# Editing a nanobody against Kordia immunity protein 35

The nanobody in this run covered a mixed surface on immunity protein 35 from Kordia: a set of strands, a short helix with exposed aromatic side chains, and the loops beside them. All structures and outcomes here come from computational prediction, and none has been tested experimentally.

Target sequence (possibly one domain of the protein): MLTDKEMLEIAKKYLKKMEEEKAQELGQETFNELMIHKTVEKPLGNVYYFCIKLFYETLDHKYRINATPFLVEKERRRVLHFGTHYDSDQQYEDYKNGDYVTSLHSFWYLDEDRYSHK

Starting nanobody: EVQLVESGGGLVQPGGSLRLSCAASGVTSSINGMGWFRQAPGKGREFVATHTRSDYEERTNYADSVKGRFTISRDNAGNSVYLQMNSLRAEDTAVYYCLFVDLSGPRGGRFYDYWGQGTQVTVSS

The two are predicted to dock like this:
């Protein structure tokens, strides 16, 4: 079982991964630094909310992104990144109950640096 | 729903002072940010000062152009924000807008923005 500290370290690595991917998507040098701004403890693990650090510091809408939260599970070294279609608490419950519909990029496996739908 | 009422704008000479106030109603979360932005004629809306509160930290931040002259503060309940503006210059002339952002992420983790109607600040001799 992963500790809160271990889950947080995975979450931070996922933020870094997303920064790198966004920079590549934009065809540019770097993307804005991301930060975690909310953590919710759940039975399966921790759900992390994030934003651009400069948005947090300035509240300027040009730094705003459509950021959905992600789950780091206690028992697996992976991230489940929730979608935008409905409430994230309900998405967590759907996942816990085996009812969550995943996409090709729903899971990110830390150790392999690999996206998967399962 | 959050609603914002701004006040305190006016006409002042260079070197003078003004204090802007913004009262928020309908606030339901203590994880939020409030701040001030301004828009001069023919320009985009720009950041002035913010105060934010989250699970991890509480911060104030200022645009470089106003550091040392402007001070943001909030009342104890956190539902009102103030901007003390000292040593005013002609370049501070703008419509000043209050911003409230719900940082709790209530619907899918999205931040919701609420803006005031704006209050005019004019610095002129």
């Amino acid at each position: 079982m992963l500790t809160d500290k271990e889950m947080l370290e995975i979450a931070k690595k996922y933020l870094k991964k997303m920064e790198e991917e966004k920079a590549q998507e934009l065809g540019q040098e770097t993307f804005n630094e991301l930060m975690i701004h909310k953590t919710v403890e759940k039975p399966l693990g921790n759900v992390y909310y994030f934003c651009i650090k400069l948005f947090y510091e300035t509240l300027d809408h040009k730094y705003r992104i459509n950021a959905t939260p992600f789950l780091v599970e206690k028992e697996r070294r992976r991230v489940l990144h929730f979608g935008t279609h409905y409430d994230s608490d309900q998405q967590y419950e759907d996942y816990k109950n085996g009812d969550y519909v995943t996409s090709l990029h729903s899971f990110w496996y830390l150790d392999e640096d690999r996206y998967s739908h399962k | 729903e959050v609603q914002l009422v701004e006040s305190g704008g006016g006409l002042v000479q260079p070197g003078g002072s003004l204090r802007l106030s913004c009262a928020a109603s309908g606030v339901t979360s203590s994880i939020n940010g409030m701040g001030w932005f301004r828009q001069a004629p023919g320009k985009g809306r720009e950041f002035v000062a913010t105060h934010t509160r989250s699970d991890y930290e509480e911060r104030t931040n200022y645009a470089d152009s106003v550091k040392g002259r402007f001070t943001i503060s909030r009342d104890n309940a956190g539902n009102s924000v103030y901007l003390q503006m000292n040593s005013l210059r002609a370049e501070d002339t703008a419509v000043y807008y209050c911003l409230f952002v719900d940082l709790s992420g209530p619907r899918g983790g999205r931040f919701y923005d609420y803006w005031g109607q704006g209050t005019q600040v004019t610095v002129s001799s």

Residues are numbered sequentially along each chain, without an antibody numbering scheme. Both chains have a Y56 and an E57, so target residues are always labelled as such; all others are the binder's. Each mutant was built from and compared with the reference, the best design up to that point.

## 1. T52D + G105R

This pair was predicted to destabilize the complex. In CDR2, T52 had rested against target Y56 and L59, while G105 in CDR3 grazed target Y49. The mutant had no reliable binding pose, possibly because aspartate put a charge beside hydrophobic side chains.

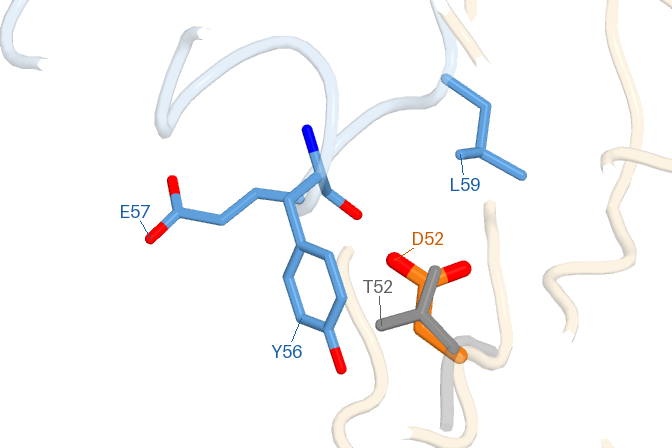
T52D overlaid on the reference pose near target Y56, E57 and L59, with the old side chain gray, the new one orange and target residues blue. Only one of the repeated predictions is pictured each time, with dashes for its possible hydrogen bonds; only those that persist from model to model count as bonds in the text.

## 2. D55I + L103F

The calculation disfavored this mutant and could not place it with confidence. D55 had lain against target K38 and hydrogen-bonded to the backbone of target T39, a bond that an isoleucine side chain cannot make. L103, in CDR3, had packed against target Y56, where phenylalanine may have been too bulky.

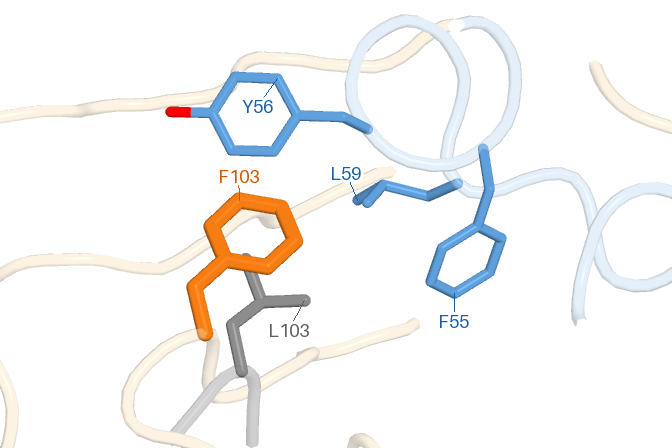
L103F beside target F55, Y56 and L59.

## 3. L99G + L103F

The mutant ranked lower, with an uncertain pose. Glycine removed the CDR3 side chain that had covered target L59. L103F was shared with the previous mutant, which casts suspicion on it, but it was never tested alone.

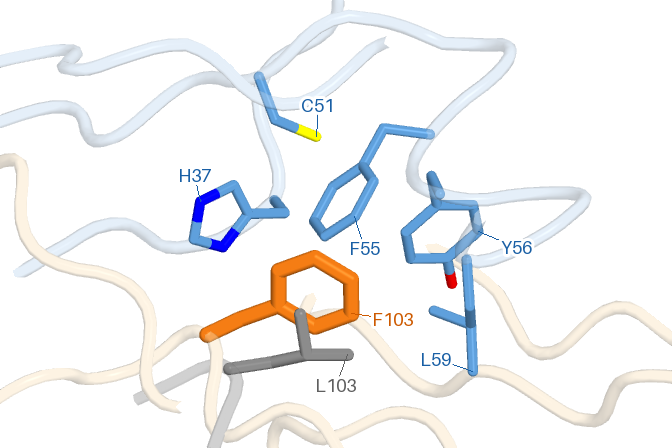
L103F among target H37, C51, F55, Y56 and L59.

## 4. I31V + T52S + R59K + G108D

The modelled interface improved, and this mutant became the reference, carrying all four edits forward. T52 had packed against target Y56 and L59. The smaller S52 gave up target L59 but hydrogen-bonded with target Y56, suggesting a closer fit to the helix.

K59 lost arginine's salt bridge to target E57 but still packed there, and remained near the like charge of target K53. In CDR1, V31 began to brush target H37 and K38, while D108 lost glycine's glancing contacts. Elsewhere, S104 gained packing against target K38 and framework F37 left target L59 and D60. No single edit can take the credit.

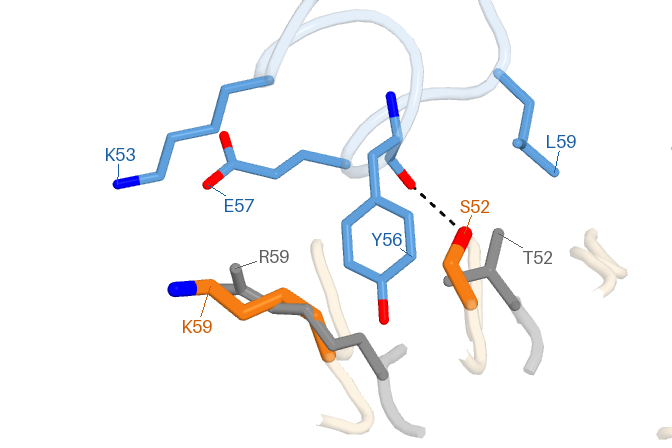
R59K and T52S near target K53, Y56, E57 and L59.

## 5. Y56E + F111I

These edits were predicted to destabilize the complex severely, and no dependable pose emerged. Binder Y56 had lain against target L8, I36 and T39, hydrogen-bonding to the last. F111 in CDR3 had nestled among target H37, C51, F55 and R64. Neither replacement offers a broad, flat ring for such packing.

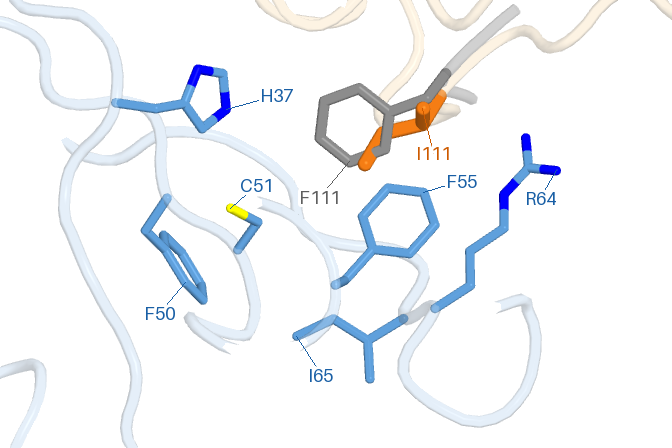
F111I among target H37, F50, C51, F55, R64 and I65.

## 6. S52I + V101L + P106K + G109F

This combination ranked far lower, and its placement was unresolved. Every edit added bulk: at S52 against target Y56, V101 against target F55 and L59, P106 against target Y49, and G109 near target N66. Crowding is a plausible cause.

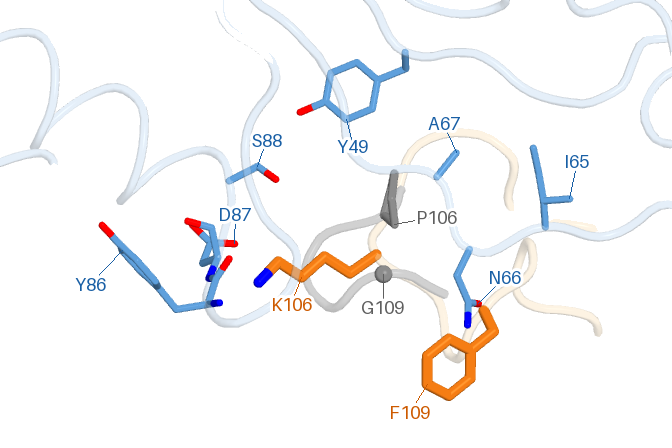
G109F and P106K overlaid on the reference pose near target Y49, N66, A67 and S88.

## 7. R53K + S54N + D55E + R107V

The modelled interface deteriorated. D55 had paired backbone to backbone with target H37, packed against target K38 and hydrogen-bonded to the backbone of target T39. E55 held no steady contact despite carrying the same charge, which suggests that side-chain length matters here.

N54 still hydrogen-bonded to target Y56 but lost serine's packing against target H37. K53 and V107 touched the target only lightly, and binder Y56 lost its packing against target L8 and T39.

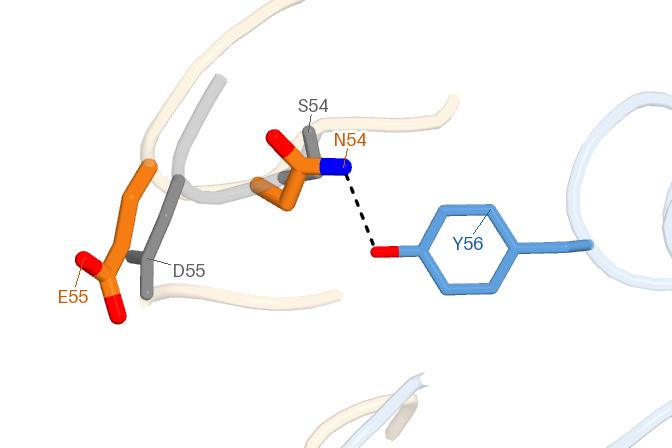
S54N and D55E near target Y56, with the reference binder overlaid on the mutant's pose.

## 8. S54N + E57L + L103M + P106A

The calculation strongly disfavored this set and found no convincing pose. S54, binder E57 and L103 had all packed around target Y56, so several sides of its enclosure changed at once. Alanine also trimmed the proline that had met target Y49.

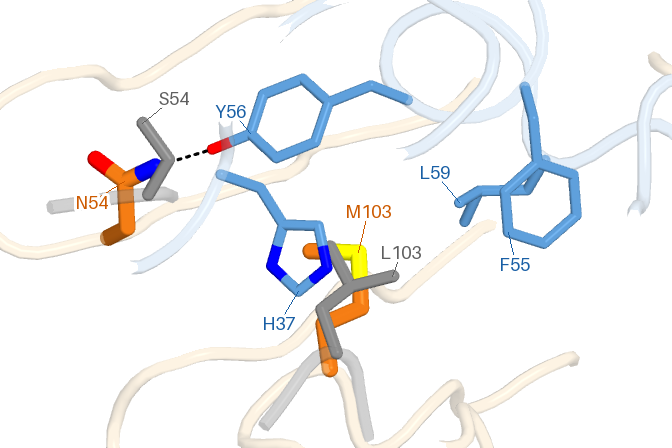
L103M and S54N near target H37, F55, Y56 and L59.

## 9. S54R + L103M + F111K + D113N

A large destabilization was predicted, with the binder's position left in doubt. D113 in CDR3 had formed a salt bridge with target R64, which neutral asparagine cannot keep. Lysine replaced the F111 ring beside that same arginine, so the local charges probably became less compatible. The other edits altered packing around target Y56.

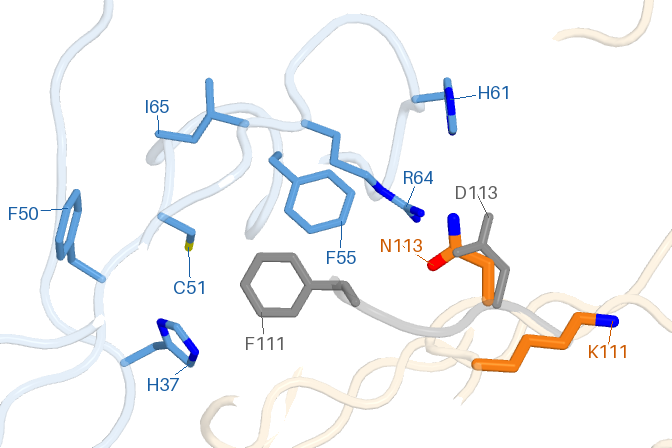
F111K and D113N overlaid on the reference pose near target C51, F55, H61 and R64.

## 10. V101E + F111Y

The pair ranked much lower and yielded no trustworthy pose. V101 and F111 had both leaned on target F55. Adding a carboxylate and a hydroxyl there may have forced polar groups into a greasy patch.

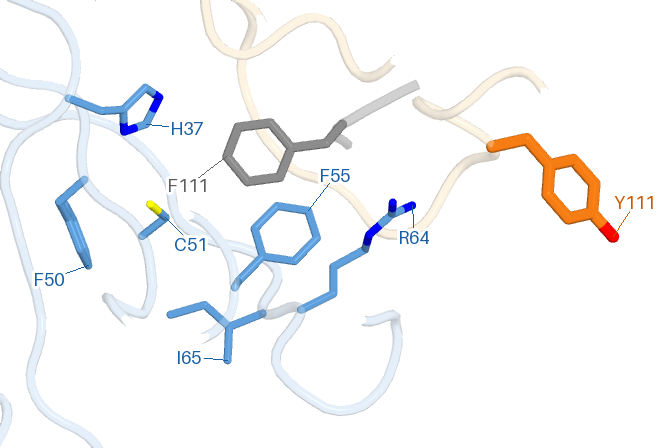
F111Y overlaid on the reference pose near target H37, C51, F55 and R64.

## 11. G33A + S52N + E57R + F111Y

The modelled interface deteriorated sharply, leaving no well-defined arrangement. G33 in CDR1 had skimmed target L59, while S52 and binder E57 had hydrogen-bonded to target Y56. Larger residues may not fit there. F111Y recurred, though the accompanying edits obscure its role.

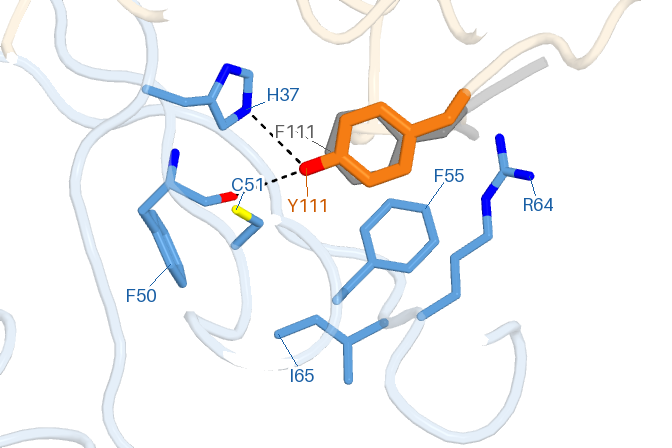
F111Y among target H37, F50, C51, F55, R64 and I65.

## 12. T50W + S52H + D55R + E57F

These CDR2 edits were heavily disfavored, and the predicted pose was unreliable. T50 had hydrogen-bonded to the backbone of target E57 and packed against target T58 and L59. New rings at 50, 52 and 57 probably crowded the helix, while D55R put a positive charge beside target K38.

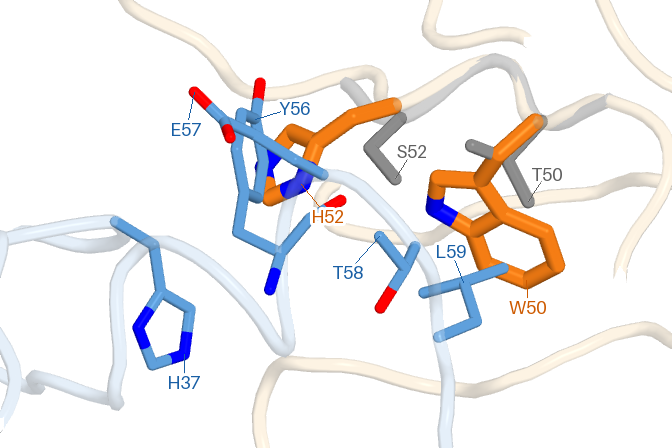
T50W and S52H overlaid on the reference pose near target H37, Y56, E57, T58 and L59.

## 13. S104R + G109Q

This mutant fell far down the ranking and could not be positioned reliably. S104 had packed against target K38 and hydrogen-bonded to it through its own backbone. An arginine there could repel the lysine. G109 had only brushed target N66, so its contacts say little about glutamine's effect.

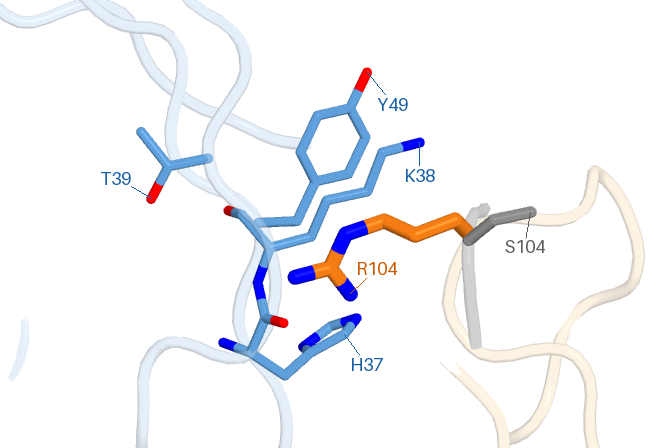
S104R overlaid on the reference pose near target H37, K38, T39 and Y49.

## 14. S52T + L103V + S104L + G105L

The complex was predicted to be far less stable, with no settled pose. S52T undid an edit from mutant 4. The others reshaped the CDR3 stretch whose backbone had hydrogen-bonded to target H37 and K38, and may have shifted it out of register.

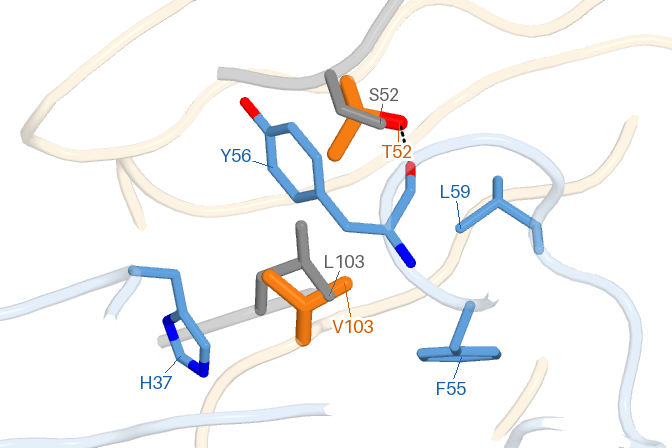
L103V and S52T near target H37, F55, Y56 and L59.

## 15. T50S + S52H + S104A + G109Y

The ranking dropped steeply, and the binding geometry was uncertain. Positions 50 and 104 lost side-chain atoms next to the target's helix and target K38, respectively. Rings replaced small residues beside target Y56 and N66. Either lost packing or crowding could be responsible.

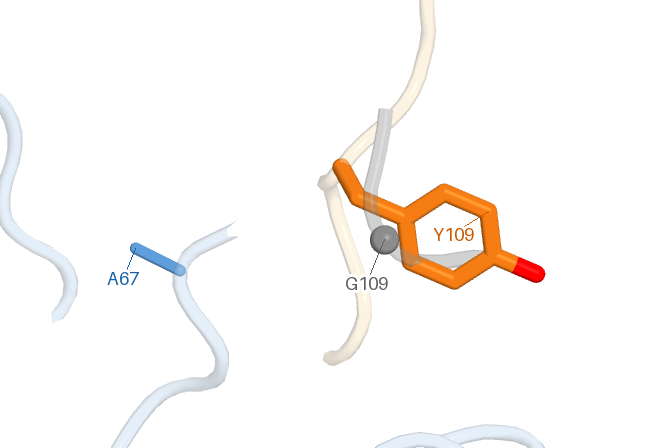
G109Y overlaid on the reference pose beside target A67.

## 16. S52I + S54G + L103Y + F111Y

The calculation strongly disfavored this mutant, which lacked a credible pose. Both serines had fitted against target Y56, and L103 and F111 against target F55. The two tyrosines brought extra size and polarity to that aromatic patch, perhaps more than it could accommodate.

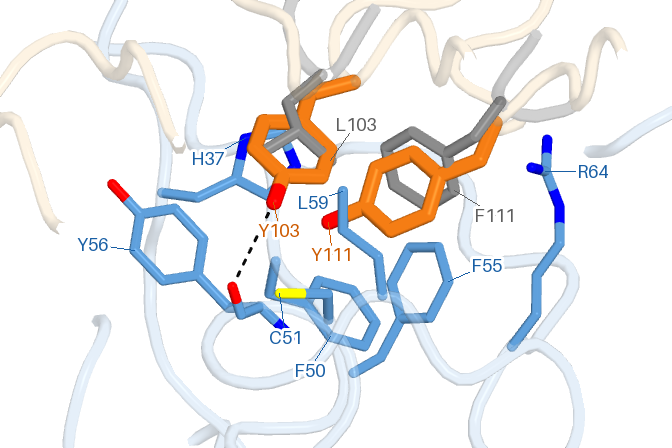
F111Y and L103Y near target H37, C51, F55, Y56 and R64.

## 17. S104D + P106S

This pair was predicted to stabilize the complex greatly, and both edits entered the new reference. S104 had offered target K38 packing and a backbone hydrogen bond; D104 formed a salt bridge with it and packed against target Y49. Charge complementarity would fit both this result and the drop seen with arginine in mutant 13.

P106 had rested on target Y49, whereas S106 hydrogen-bonded through its backbone to target S88. Replacing proline frees a backbone NH and loosens the loop, which may have allowed that reach. V31 and binder Y56 also gained packing against target K38 and H37, respectively. The two edits were not tested separately.

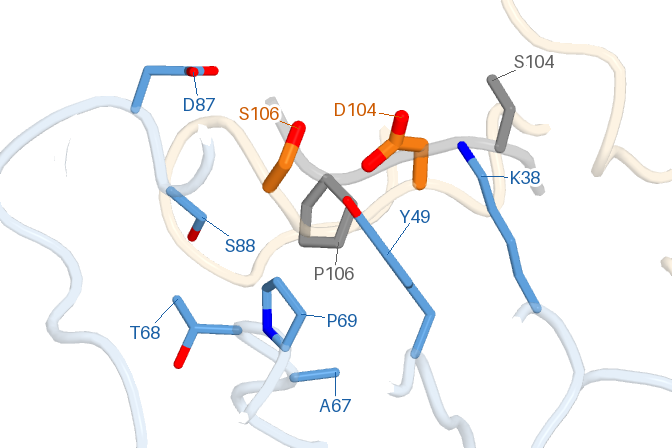
P106S and S104D near target K38, Y49, A67, D87 and S88.

## 18. M34L + Y56L + S106G + G109A

The modelled interface deteriorated markedly, and no pose was well supported. Binder Y56 had stretched along target I36, H37 and K38 and hydrogen-bonded to target T39; leucine lacks both its ring and its hydroxyl. Edits at S106 and G109 may have disturbed their backbone bonds to target S88 and A67. M34 had merely grazed target L59.

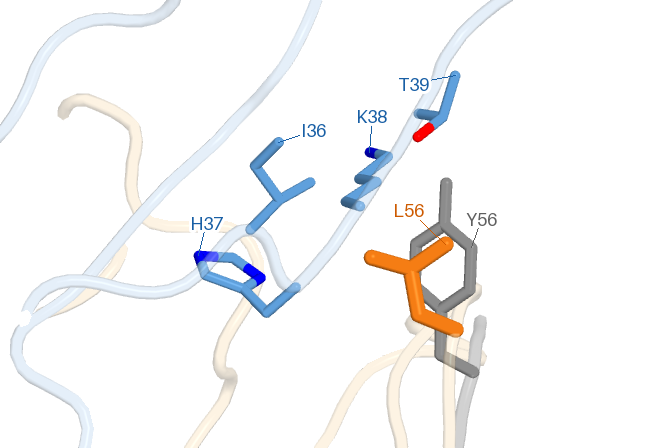
Y56L beside target I36, H37, K38 and T39.

## What this target wants from a binder

The best design was mutant 17, combining I31V + T52S + R59K + S104D + P106S + G108D. It ranked far above the start and had a confidently predicted interface.

Final sequence: EVQLVESGGGLVQPGGSLRLSCAASGVTSSVNGMGWFRQAPGKGREFVATHSRSDYEEKTNYADSVKGRFTISRDNAGNSVYLQMNSLRAEDTAVYYCLFVDLDGSRDGRFYDYWGQGTQVTVSS

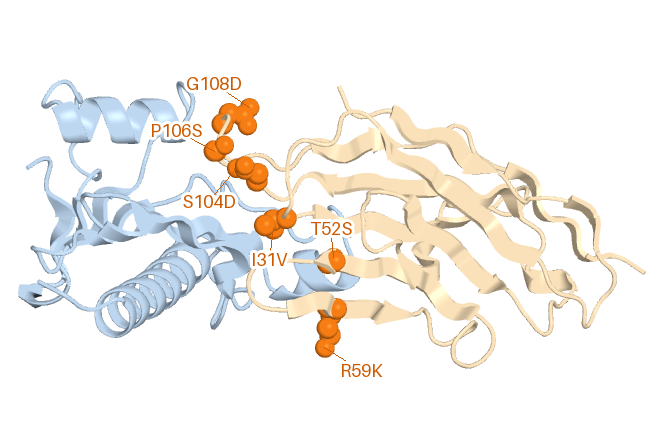
The final complex, with the target pale blue, the binder pale orange and side chains that differ from the start shown as orange spheres.

The predictions favor compact polar residues along the target's helix: T50 bonding to the backbone of target E57, and S52 and S54 fitting around target Y56. They favor hydrophobic side chains at L99, V101, L103 and F111 over target C51, F55 and L59, and a tyrosine at binder position 56 along the target's strand.

Short acidic side chains suited the modelled interface at D55 and D104, around target K38, and at D113, opposite target R64. Small residues at 106 and 109 made backbone bonds to target S88 and A67.

The predictions argue against bulk at 52 or 109, positive charge near target K38 or R64, added polarity against target F55, and replacing binder Y56 or F111. Every mutant combined several edits, so these preferences are inferences from patterns across the designs.